Stepwise substitution of a nanobody against an HxlR-type helix-turn-helix protein

The target was an HTH hxlR-type domain-containing protein from Actinomycetes.

Target sequence: MAGACPSRAVLEHVTSKWGSLTLTALSSEPARFGELRRTIGGISEKMLSQTLKSLESDGLVDRRVQSTTPLHVDYALTPSGQTVAQAVRTLVLAVYDVMPEVLKVADSA

Starting nanobody (VHH) sequence: QVQLVESGGGLVQAGGSLRLSCAASGITFSDYAMAWYRQDPGKQRALVARIGFLGVTIYDDSVKGRFTISRDNAKNTVHLQMNSLKPEDTAVYYCNAAGILGLPEYWGQGTQVTVSS

The two are predicted to dock like this:
């Protein structure tokens, strides 16, 4: 991959700590901001908002205004987002699967 | 309600086999790593075998080559095939489910395995 190409920036967004977890959380179904925050333990409102804006700017997530009185907004994967999230979810689950072994190595270092 | 229901325990002669089963309900099974733990009287529960979300398995050294963990996501079940059983395998065995992304951990009621010499 070329070092300065736009694909590297998107790759960084989707493989980031919060980007990967947000895509994973949305891979099942659309979700509201509060639902995402509860699902992704430890994420602040600021970090989730920044992450969602980044993914929306990449064309991977749609922010959908369902009503304005009261304001109801949810987030859903675009078709491109579904493709990327499928791969990212697999990566996240693979990490979770190997964590016991990773922790053994860390304890021995 | 989330339930993990173990079955297949019992009394068996040394060298024999048992197959433990754990049926899960009330969860999206593919969102959980599944495990079997054992508990000896007066001790903490110890991992025996784990099968992850993508099927990666981990075994305690004492059971490697003798026990096999498997999962059937279509039937929401996890199994522990216990071969070449030894008296030191005697314990209560618990089914465990641990989720991703802050999902709660669940435990079964336990099933007794007793291996006589």
């Amino acid at each position: 991959m070329a070092g300065a190409c736009p694909s590297r920036a998107v790759l960084e967004h989707v493989t980031s700590k919060w980007g990967s977890l947000t895509l994973t959380a949305l891979s099942s179904e659309p979700a509201r901001f509060g639902e995402l925050r509860r699902t992704i333990g430890g994420i602040s409102e600021k970090m989730l908002s920044q992450t969602l804006k980044s993914l929306e700017s990449d064309g991977l997530v749609d922010r959908r205004v369902q009503s304005t009185t009261p304001l109801h907004v949810d987030y859903a994967l675009t078709p491109s987002g579904q493709t990327v999230a499928q791969a990212v979810r697999t990566l996240v689950l693979a990490v979770y699967d190997v964590m016991p072994e990773v922790l053994k190595v860390a304890d021995s270092a | 309600q989330v339930q993990l229901v173990e079955s297949g325990g019992g009394l068996v002669q040394a060298g024999g086999s048992l197959r433990l089963s754990c049926a899960a309900s009330g969860i999206t099974f593919s969102d959980y790593a599944m495990a079997w733990y054992r508990q000896d009287p007066g001790k903490q529960r110890a991992l025996v075998a784990r099968i992850g979300f993508l099927g990666v398995t981990i075994y305690d050294d004492s059971v490697k080559g003798r026990f096999t963990i498997s999962r059937d996501n279509a039937k929401n079940t996890v199994h522990l095939q216990m071969n070449s059983l030894k008296p030191e395998d005697t314990a209560v065995y618990y089914c465990n489910a641990a989720g991703i992304l802050g999902l709660p951990e669940y435990w079964g009621q336990g099933t007794q395995v007793t291996v006589s010499s």

Every structure and effect on binding described here came from a structure prediction model and is a plausible estimate, not a measurement.

(1) The first step combined Gly52Ser and Phe53Tyr in the binder's CDR2, and was predicted to destabilize the complex severely. In the starting design, Gly52 lay at the edge of contact with target Asp97, while Phe53 rested against target Leu93, Tyr96 and Asp97 and hydrogen-bonded to Asp97 through its backbone. The variant could not be placed reliably on the target. Serine may have crowded a tight space, or the tyrosine hydroxyl may have suited a largely nonpolar patch poorly. The starting design remained the parent sequence.

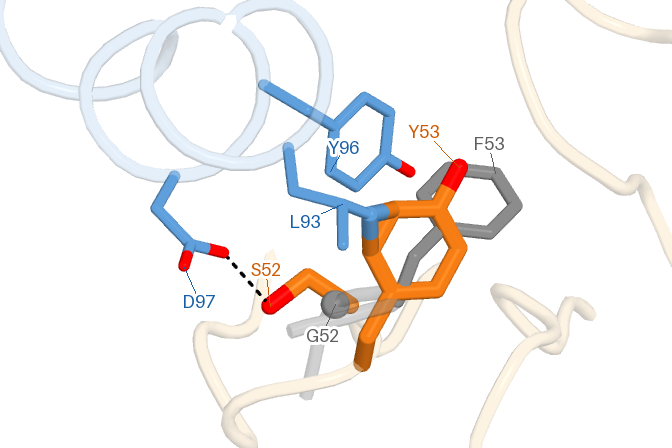
Gly52Ser and Phe53Tyr beside target Leu93, Tyr96 and Asp97, with old side chains in gray, new ones in orange and target residues in blue. These views use one predicted model apiece and draw its polar contacts as dashes; the text counts only contacts that most of the models share.

(2) With Phe53Ile and Leu54Val, both in CDR2, predicted affinity decreased sharply. Binder Leu54 had lain against target Leu93, Ala94 and Asp97 and, like Phe53, had offered Asp97 a backbone hydrogen bond. No dependable binding mode emerged for the variant. Both replacements were hydrophobic but branched at the β-carbon, which suggested that this pair of positions needed reach and shape as well as nonpolar character.

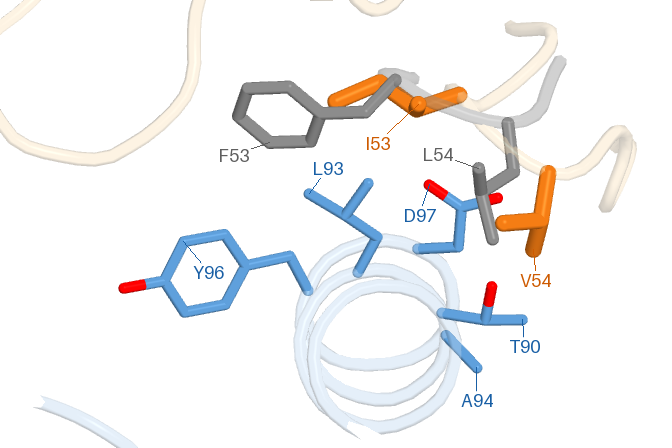
Phe53Ile and Leu54Val with target Leu93, Ala94, Tyr96 and Asp97.

(3) The CDR2 substitution Gly55Ala left predicted affinity about the same. The glycine backbone had formed a hydrogen bond to target Asp97, whereas alanine only grazed that residue. This bond appeared dispensable, perhaps because neighbouring backbone groups in the loop also engaged the carboxylate. Glycine was retained.

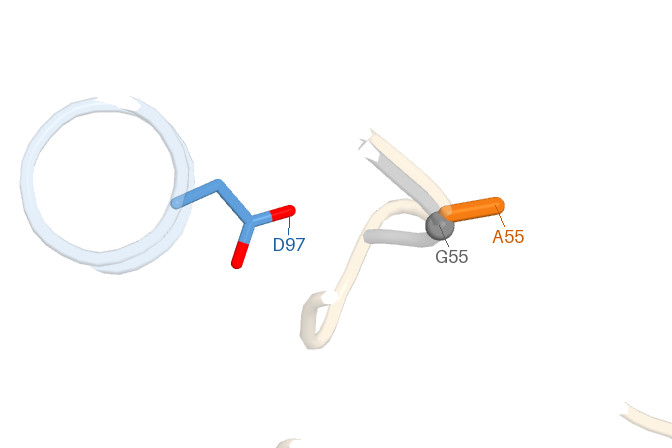
Gly55Ala next to target Asp97.

(4) Gly52Tyr and Phe53Trp, made together in CDR2, came out far behind in the prediction. The parent's arrangement, with Phe53 against target Leu93, Tyr96 and Asp97, gave way to a placement too uncertain to interpret. Both substitutions added bulk, so crowding against the target helix was a reasonable inference, although neither could be blamed individually.

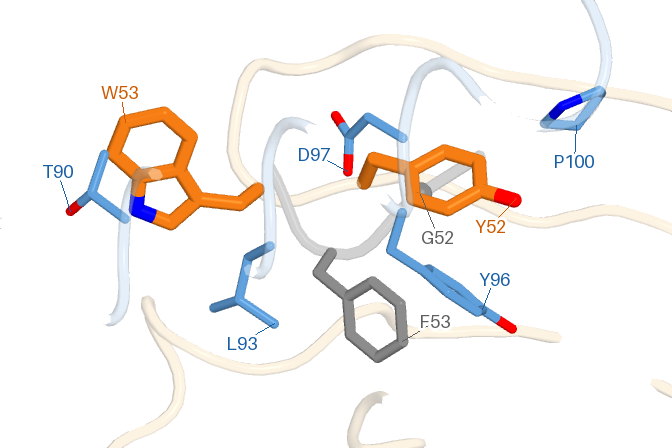
Gly52Tyr and Phe53Trp with target Leu93, Tyr96, Asp97 and Pro100.

(5) Ile58Tyr, at the end of CDR2, was predicted to stabilize the complex. Both isoleucine and tyrosine contacted target Pro100, but the variant also gained a salt bridge between Asp61 of the binder framework and target Lys104. The proline ring offers a nonpolar surface, and tyrosine may have fitted it in a way that let the adjoining framework settle closer to the target. This variant became the parent sequence.

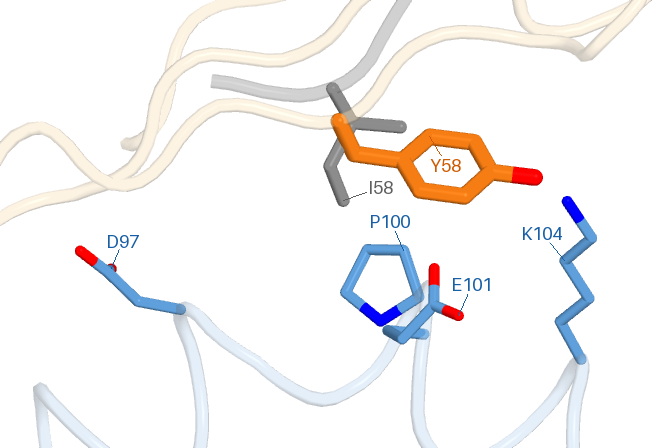
Ile58Tyr with target Asp97, Pro100, Glu101 and Lys104.

(6) In CDR3, Ile100Arg decreased predicted affinity. Binder Ile100 had made nonpolar contact with target Leu93 and Tyr96. Arginine kept the contact with Leu93, lost that with Tyr96 and brought its positive charge close to target Arg89. Repulsion and poorer hydrophobic packing probably both contributed, and the substitution was dropped.

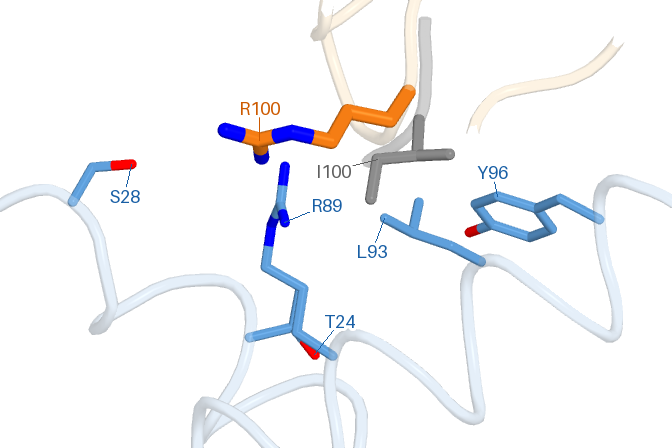
Ile100Arg with target Arg89, Leu93 and Tyr96.

(7) Tyr58Phe came out about level with the parent sequence in the prediction. Phenylalanine preserved the contact of this CDR2 position with target Pro100 and also reached target Glu101 and Lys104, with no net benefit. Since the two side chains differ only by a hydroxyl, that group was unlikely to account for the gain in step 5. Tyr58 stayed in place.

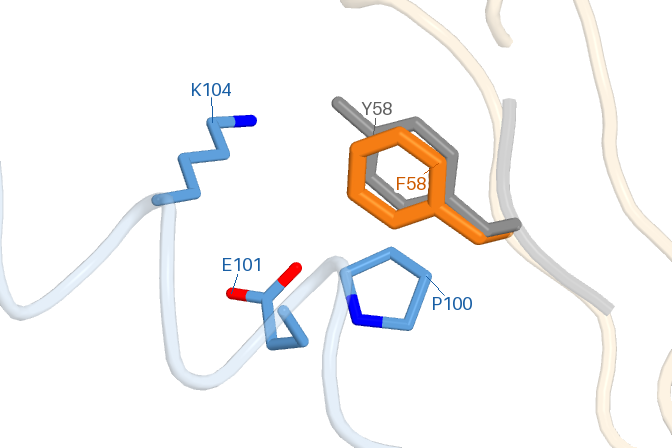
Tyr58Phe beside target Pro100, Glu101 and Lys104.

(8) The CDR2 pair Leu54Val and Tyr58Gln was predicted to destabilize the complex. Valine retained leucine's contacts with target Leu93, Ala94 and Asp97, including the backbone hydrogen bond, and glutamine still met target Pro100. The visible loss was at binder Arg50, which gave up its hydrogen bonds to the backbone of target Tyr96 and Asp97 and its own contact with Pro100. A shorter residue at 54 or a more polar one at 58 may have shifted CDR2 along the helix, but the step did not separate them.

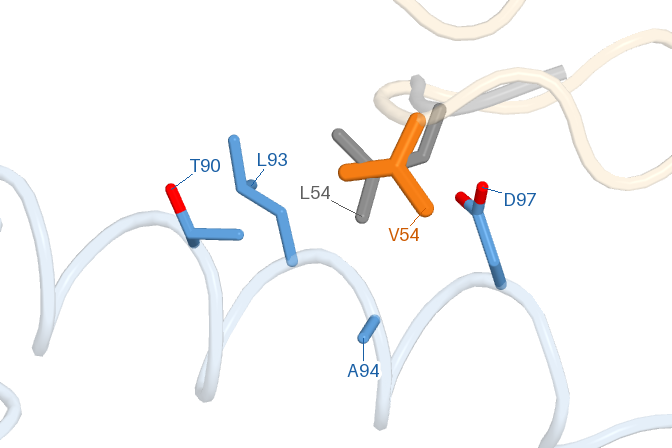
Leu54Val with target Thr90, Leu93, Ala94 and Asp97.

(9) When Leu54Pro in CDR2 was combined with Ile100Leu in CDR3, predicted affinity decreased greatly. Both original residues had contacted target Leu93, and the variant had no trustworthy position on the target. Proline lacks an amide hydrogen and restricts the backbone, so it may have disrupted the hydrogen bonding of CDR2 to target Asp97. A cost from the more conservative CDR3 substitution could not be excluded.

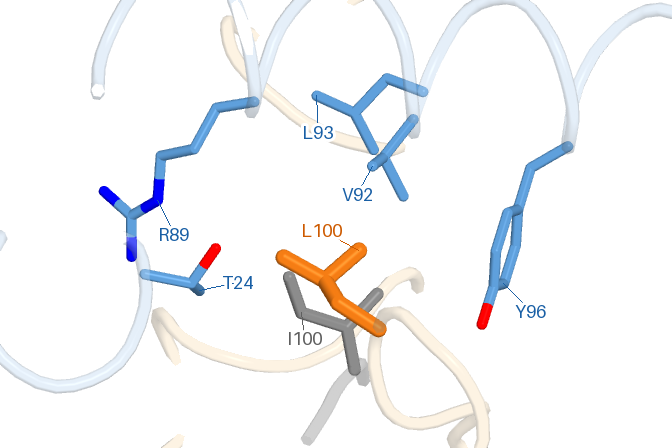
Ile100Leu with target Thr24, Arg89, Val92, Leu93 and Tyr96.

(10) A variant carrying Ile100Pro and Leu101Gly in CDR3 came out behind in the prediction. The new proline still contacted target Tyr96 but no longer reached Leu93. Binder Leu101 had covered a second helical patch, formed by target Leu21, Thr24 and Ala25, whereas glycine left that patch and merely brushed Tyr96. The loss of buried nonpolar surface was a likely cause, although both substitutions could also have altered the shape of the loop.

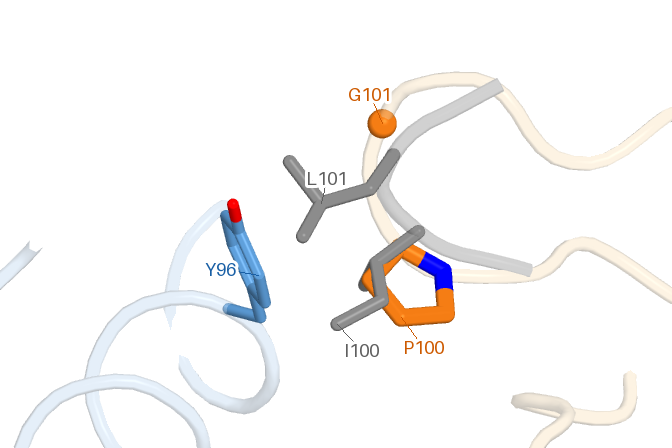
Ile100Pro and Leu101Gly near target Tyr96, with the old binder laid onto the new pose.

(11) Gly102Asn, also in CDR3, increased predicted affinity. Glycine had made only marginal contact with target Thr39. Asparagine hydrogen-bonded to the backbone of target Arg38, formed a backbone-to-backbone hydrogen bond with Thr39, and lay against Thr39 and Gly41. The backbone of binder Leu101 also gained a hydrogen bond to target Tyr96. Where a helix runs into a loop, as the target's did here, backbone groups often lack partners, which plausibly made a small amide a good match. Asn102 joined Tyr58 in the parent sequence.

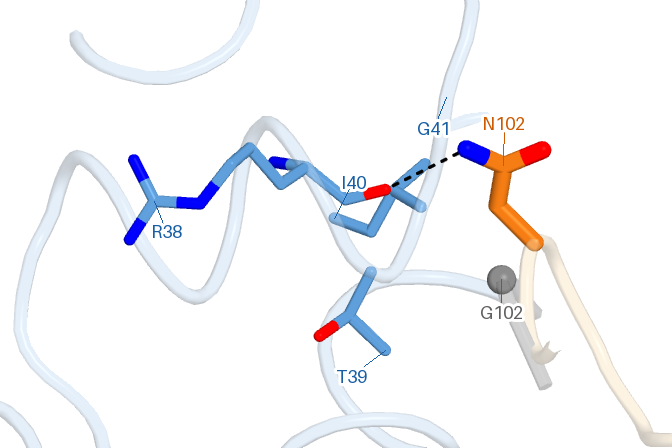
Gly102Asn with target Arg38, Thr39, Ile40 and Gly41.

(12) The single CDR3 substitution Leu101Pro was predicted to destabilize the complex strongly. Leucine had contacted target Leu21, Thr24, Ala25 and Thr39 and had hydrogen-bonded through its backbone to Tyr96. Proline only rested against Tyr96. Next to it, binder Asn102 lost its hydrogen bonds to target Arg38 and Thr39, along with its packing against Thr39. Leu101 thus appeared both to fill a hydrophobic patch and to hold its neighbour in position.

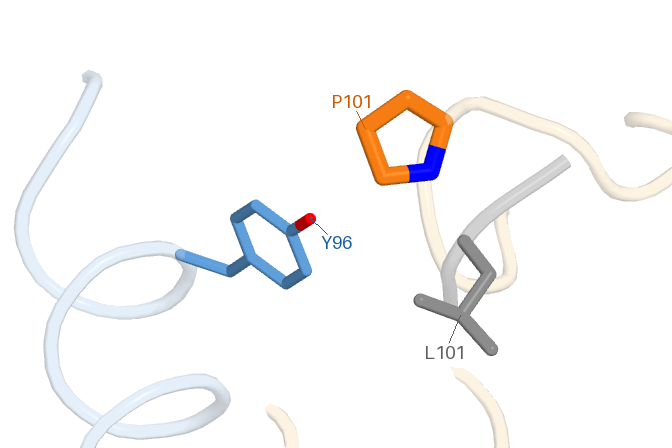
Leu101Pro near target Tyr96, with the old binder laid onto the new pose.

(13) Phe29Val and Ala33Ile, both in CDR1, together put the design far behind in the prediction. Neither original residue had been in consistent contact with the target, and the variant could not be placed with any certainty, so the contacts did not explain the result. An indirect effect on the packing of the binder's own loops was possible. The parent sequence was unchanged.

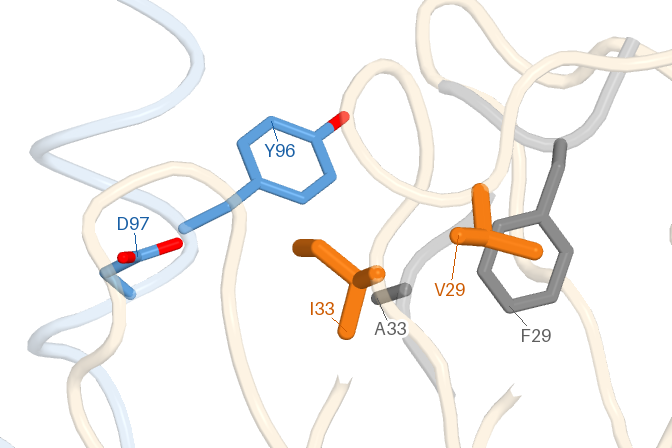
Phe29Val and Ala33Ile, shown with target Tyr96 and Asp97.

(14) After Leu54Tyr in CDR2, predicted affinity decreased. Tyrosine kept the contacts with target Leu93, Ala94 and Asp97, maintained the backbone hydrogen bond, and extended to target Thr90. However, binder Gly55 and Val56 lost their backbone hydrogen bonds to Asp97, and binder Leu101 lost contact with target Thr24. The larger ring seemed to gain its extra contact by displacing other parts of the interface, and leucine was kept.

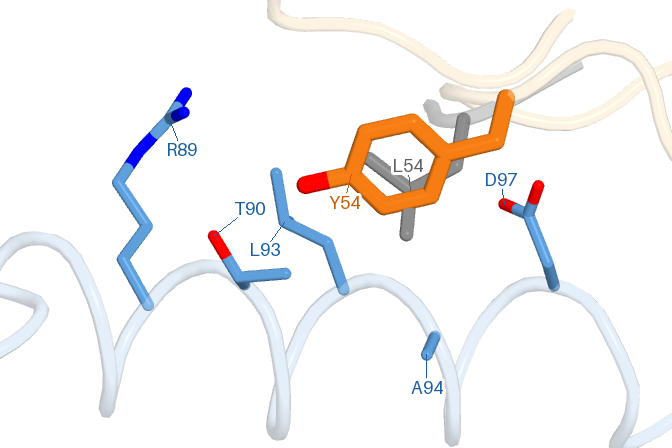
Leu54Tyr with target Thr90, Leu93, Ala94 and Asp97.

(15) Tyr58Leu made no appreciable difference to predicted affinity. Leucine, like tyrosine, contacted target Pro100. Elsewhere, hydrogen bonds appeared between the backbone of binder Ser30 and target Arg89, and between binder Asp31 and target Ser28. Against these gains, binder Arg50 lost its interactions with target Tyr96 and Pro100, and binder Leu54 its packing against Asp97. An aromatic ring was apparently not required at position 58. Tyrosine, phenylalanine and leucine all lack the β-branch of the original isoleucine, so shape may have mattered more. The parent sequence kept Tyr58.

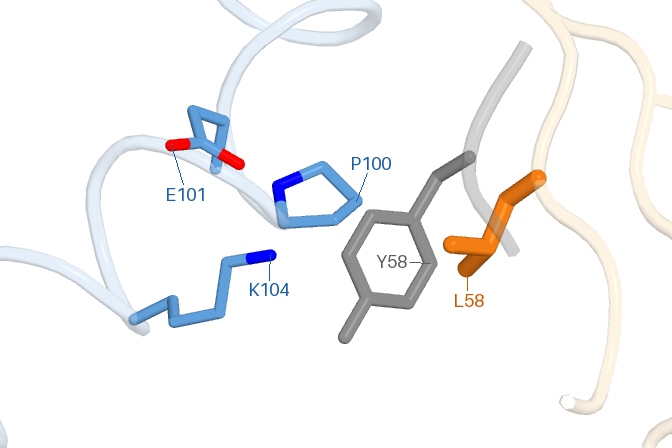
Tyr58Leu beside target Pro100, Glu101 and Lys104.

(16) Phe29Val in CDR1, this time paired with Leu103Ser in CDR3, came out ahead in the prediction. Neither position made consistent contact with the target before or after. Leu47 of the binder framework gained contact with target Pro100, while the salt bridge from binder Asp31 to target Arg89 disappeared. Target Asp97 also lost its packing against binder Phe53 and its hydrogen bond from the backbone of binder Val56. These changes did not explain the gain, which could not be assigned to either substitution. The tolerance of Val29 here did point to Ala33Ile, alone or in combination, as the likelier problem in step 13. Both Val29 and Ser103 entered the parent sequence.

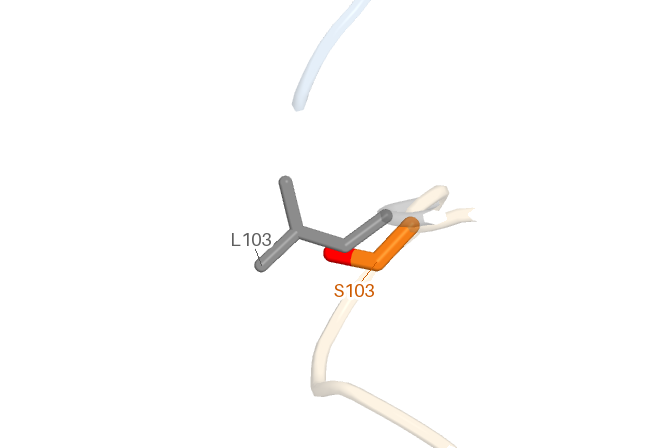
Leu103Ser, with no target residue near enough to be drawn.

(17) Gly52Glu with Phe53Leu, in CDR2, produced a large decrease in predicted affinity. In the parent sequence, Gly52 just reached target Asp97, and Phe53 lay against target Leu93 and Tyr96. No reliable complex was obtained for the variant. Glutamate could have brought both bulk and a repelling charge near Asp97, while leucine offered less surface than the phenyl ring. Because position 52 had only ever changed together with 53, their contributions remained unresolved.

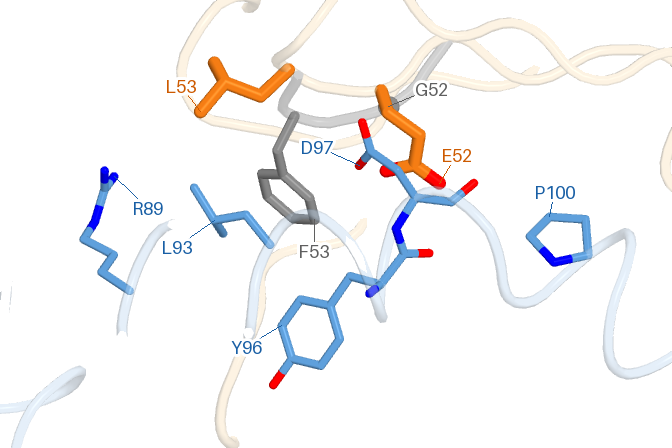
Gly52Glu and Phe53Leu with target Leu93, Tyr96 and Asp97, the variant laid onto the earlier design's pose.

(18) Arg50Gly in CDR2 and Asn102Phe in CDR3 were together predicted to destabilize the complex greatly. Arg50 had hydrogen-bonded to the backbone of target Tyr96 and contacted Pro100, and glycine replaced neither interaction. Phenylalanine kept the backbone-to-backbone bond with target Thr39 and lay against Ile40 and Gly41, but lacked asparagine's hydrogen bond to the Arg38 backbone. Each loop therefore lost a side-chain link to the target backbone, and either loss may have driven the result. Neither substitution was kept.

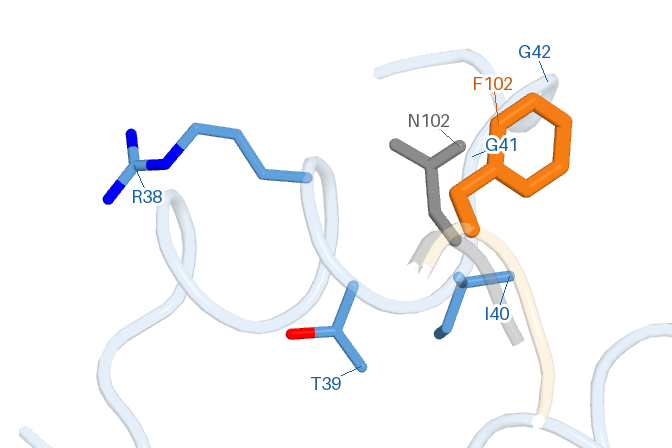
Asn102Phe with target Arg38, Thr39, Ile40 and Gly41.

The best design overall was that of step 16, which carried Phe29Val, Ile58Tyr, Gly102Asn and Leu103Ser and came out far ahead of the starting nanobody in the prediction. Its interface was modelled with confidence.

Final sequence: QVQLVESGGGLVQAGGSLRLSCAASGITVSDYAMAWYRQDPGKQRALVARIGFLGVTYYDDSVKGRFTISRDNAKNTVHLQMNSLKPEDTAVYYCNAAGILNSPEYWGQGTQVTVSS

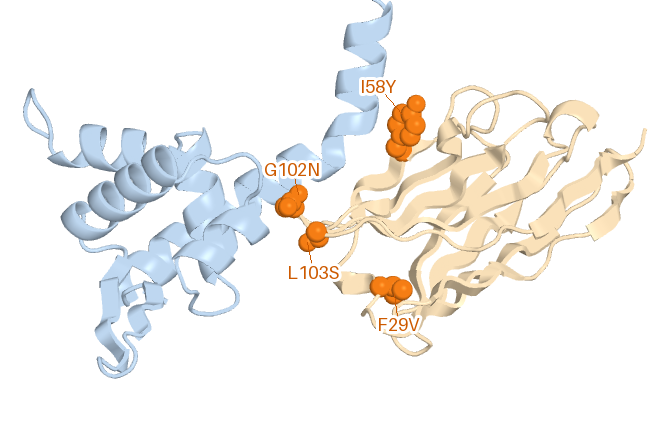
The whole final complex, with the target in pale blue, the binder in pale orange and the side chains that differ from the start as orange spheres.

Taken together, the predictions favored a binder that engaged two regions of the target. Along the helical stretch from target Leu93 to Lys104, they favored binder Phe53 and Leu54 as hydrophobic anchors beside a small Gly52, with the loop backbone hydrogen-bonded to target Asp97. Binder Arg50 linked to the backbone of target Tyr96, and position 58 met target Pro100 about equally well as tyrosine, phenylalanine or leucine. The binder framework contributed Leu47 against Pro100 and Asp61 opposite Lys104, although binder Lys64 left a like charge near that lysine. In the second region, the predictions favored leucine at binder position 101 against target Leu21, Thr24, Ala25 and Thr39, and asparagine at 102 for the backbone of target Arg38 and Thr39. Between the regions, they favored keeping the nonpolar binder Ile100 against target Tyr96.

The predictions disfavored a positive charge at binder position 100 near target Arg89, a bulky tyrosine at 54 and proline at 101. Every paired change that removed Phe53 or Arg50, placed proline in a contact loop or enlarged Ala33 also fell behind. Overall, they favored side chains that fitted the target's nonpolar patches while preserving the surrounding hydrogen bonds, over those that simply touched more residues.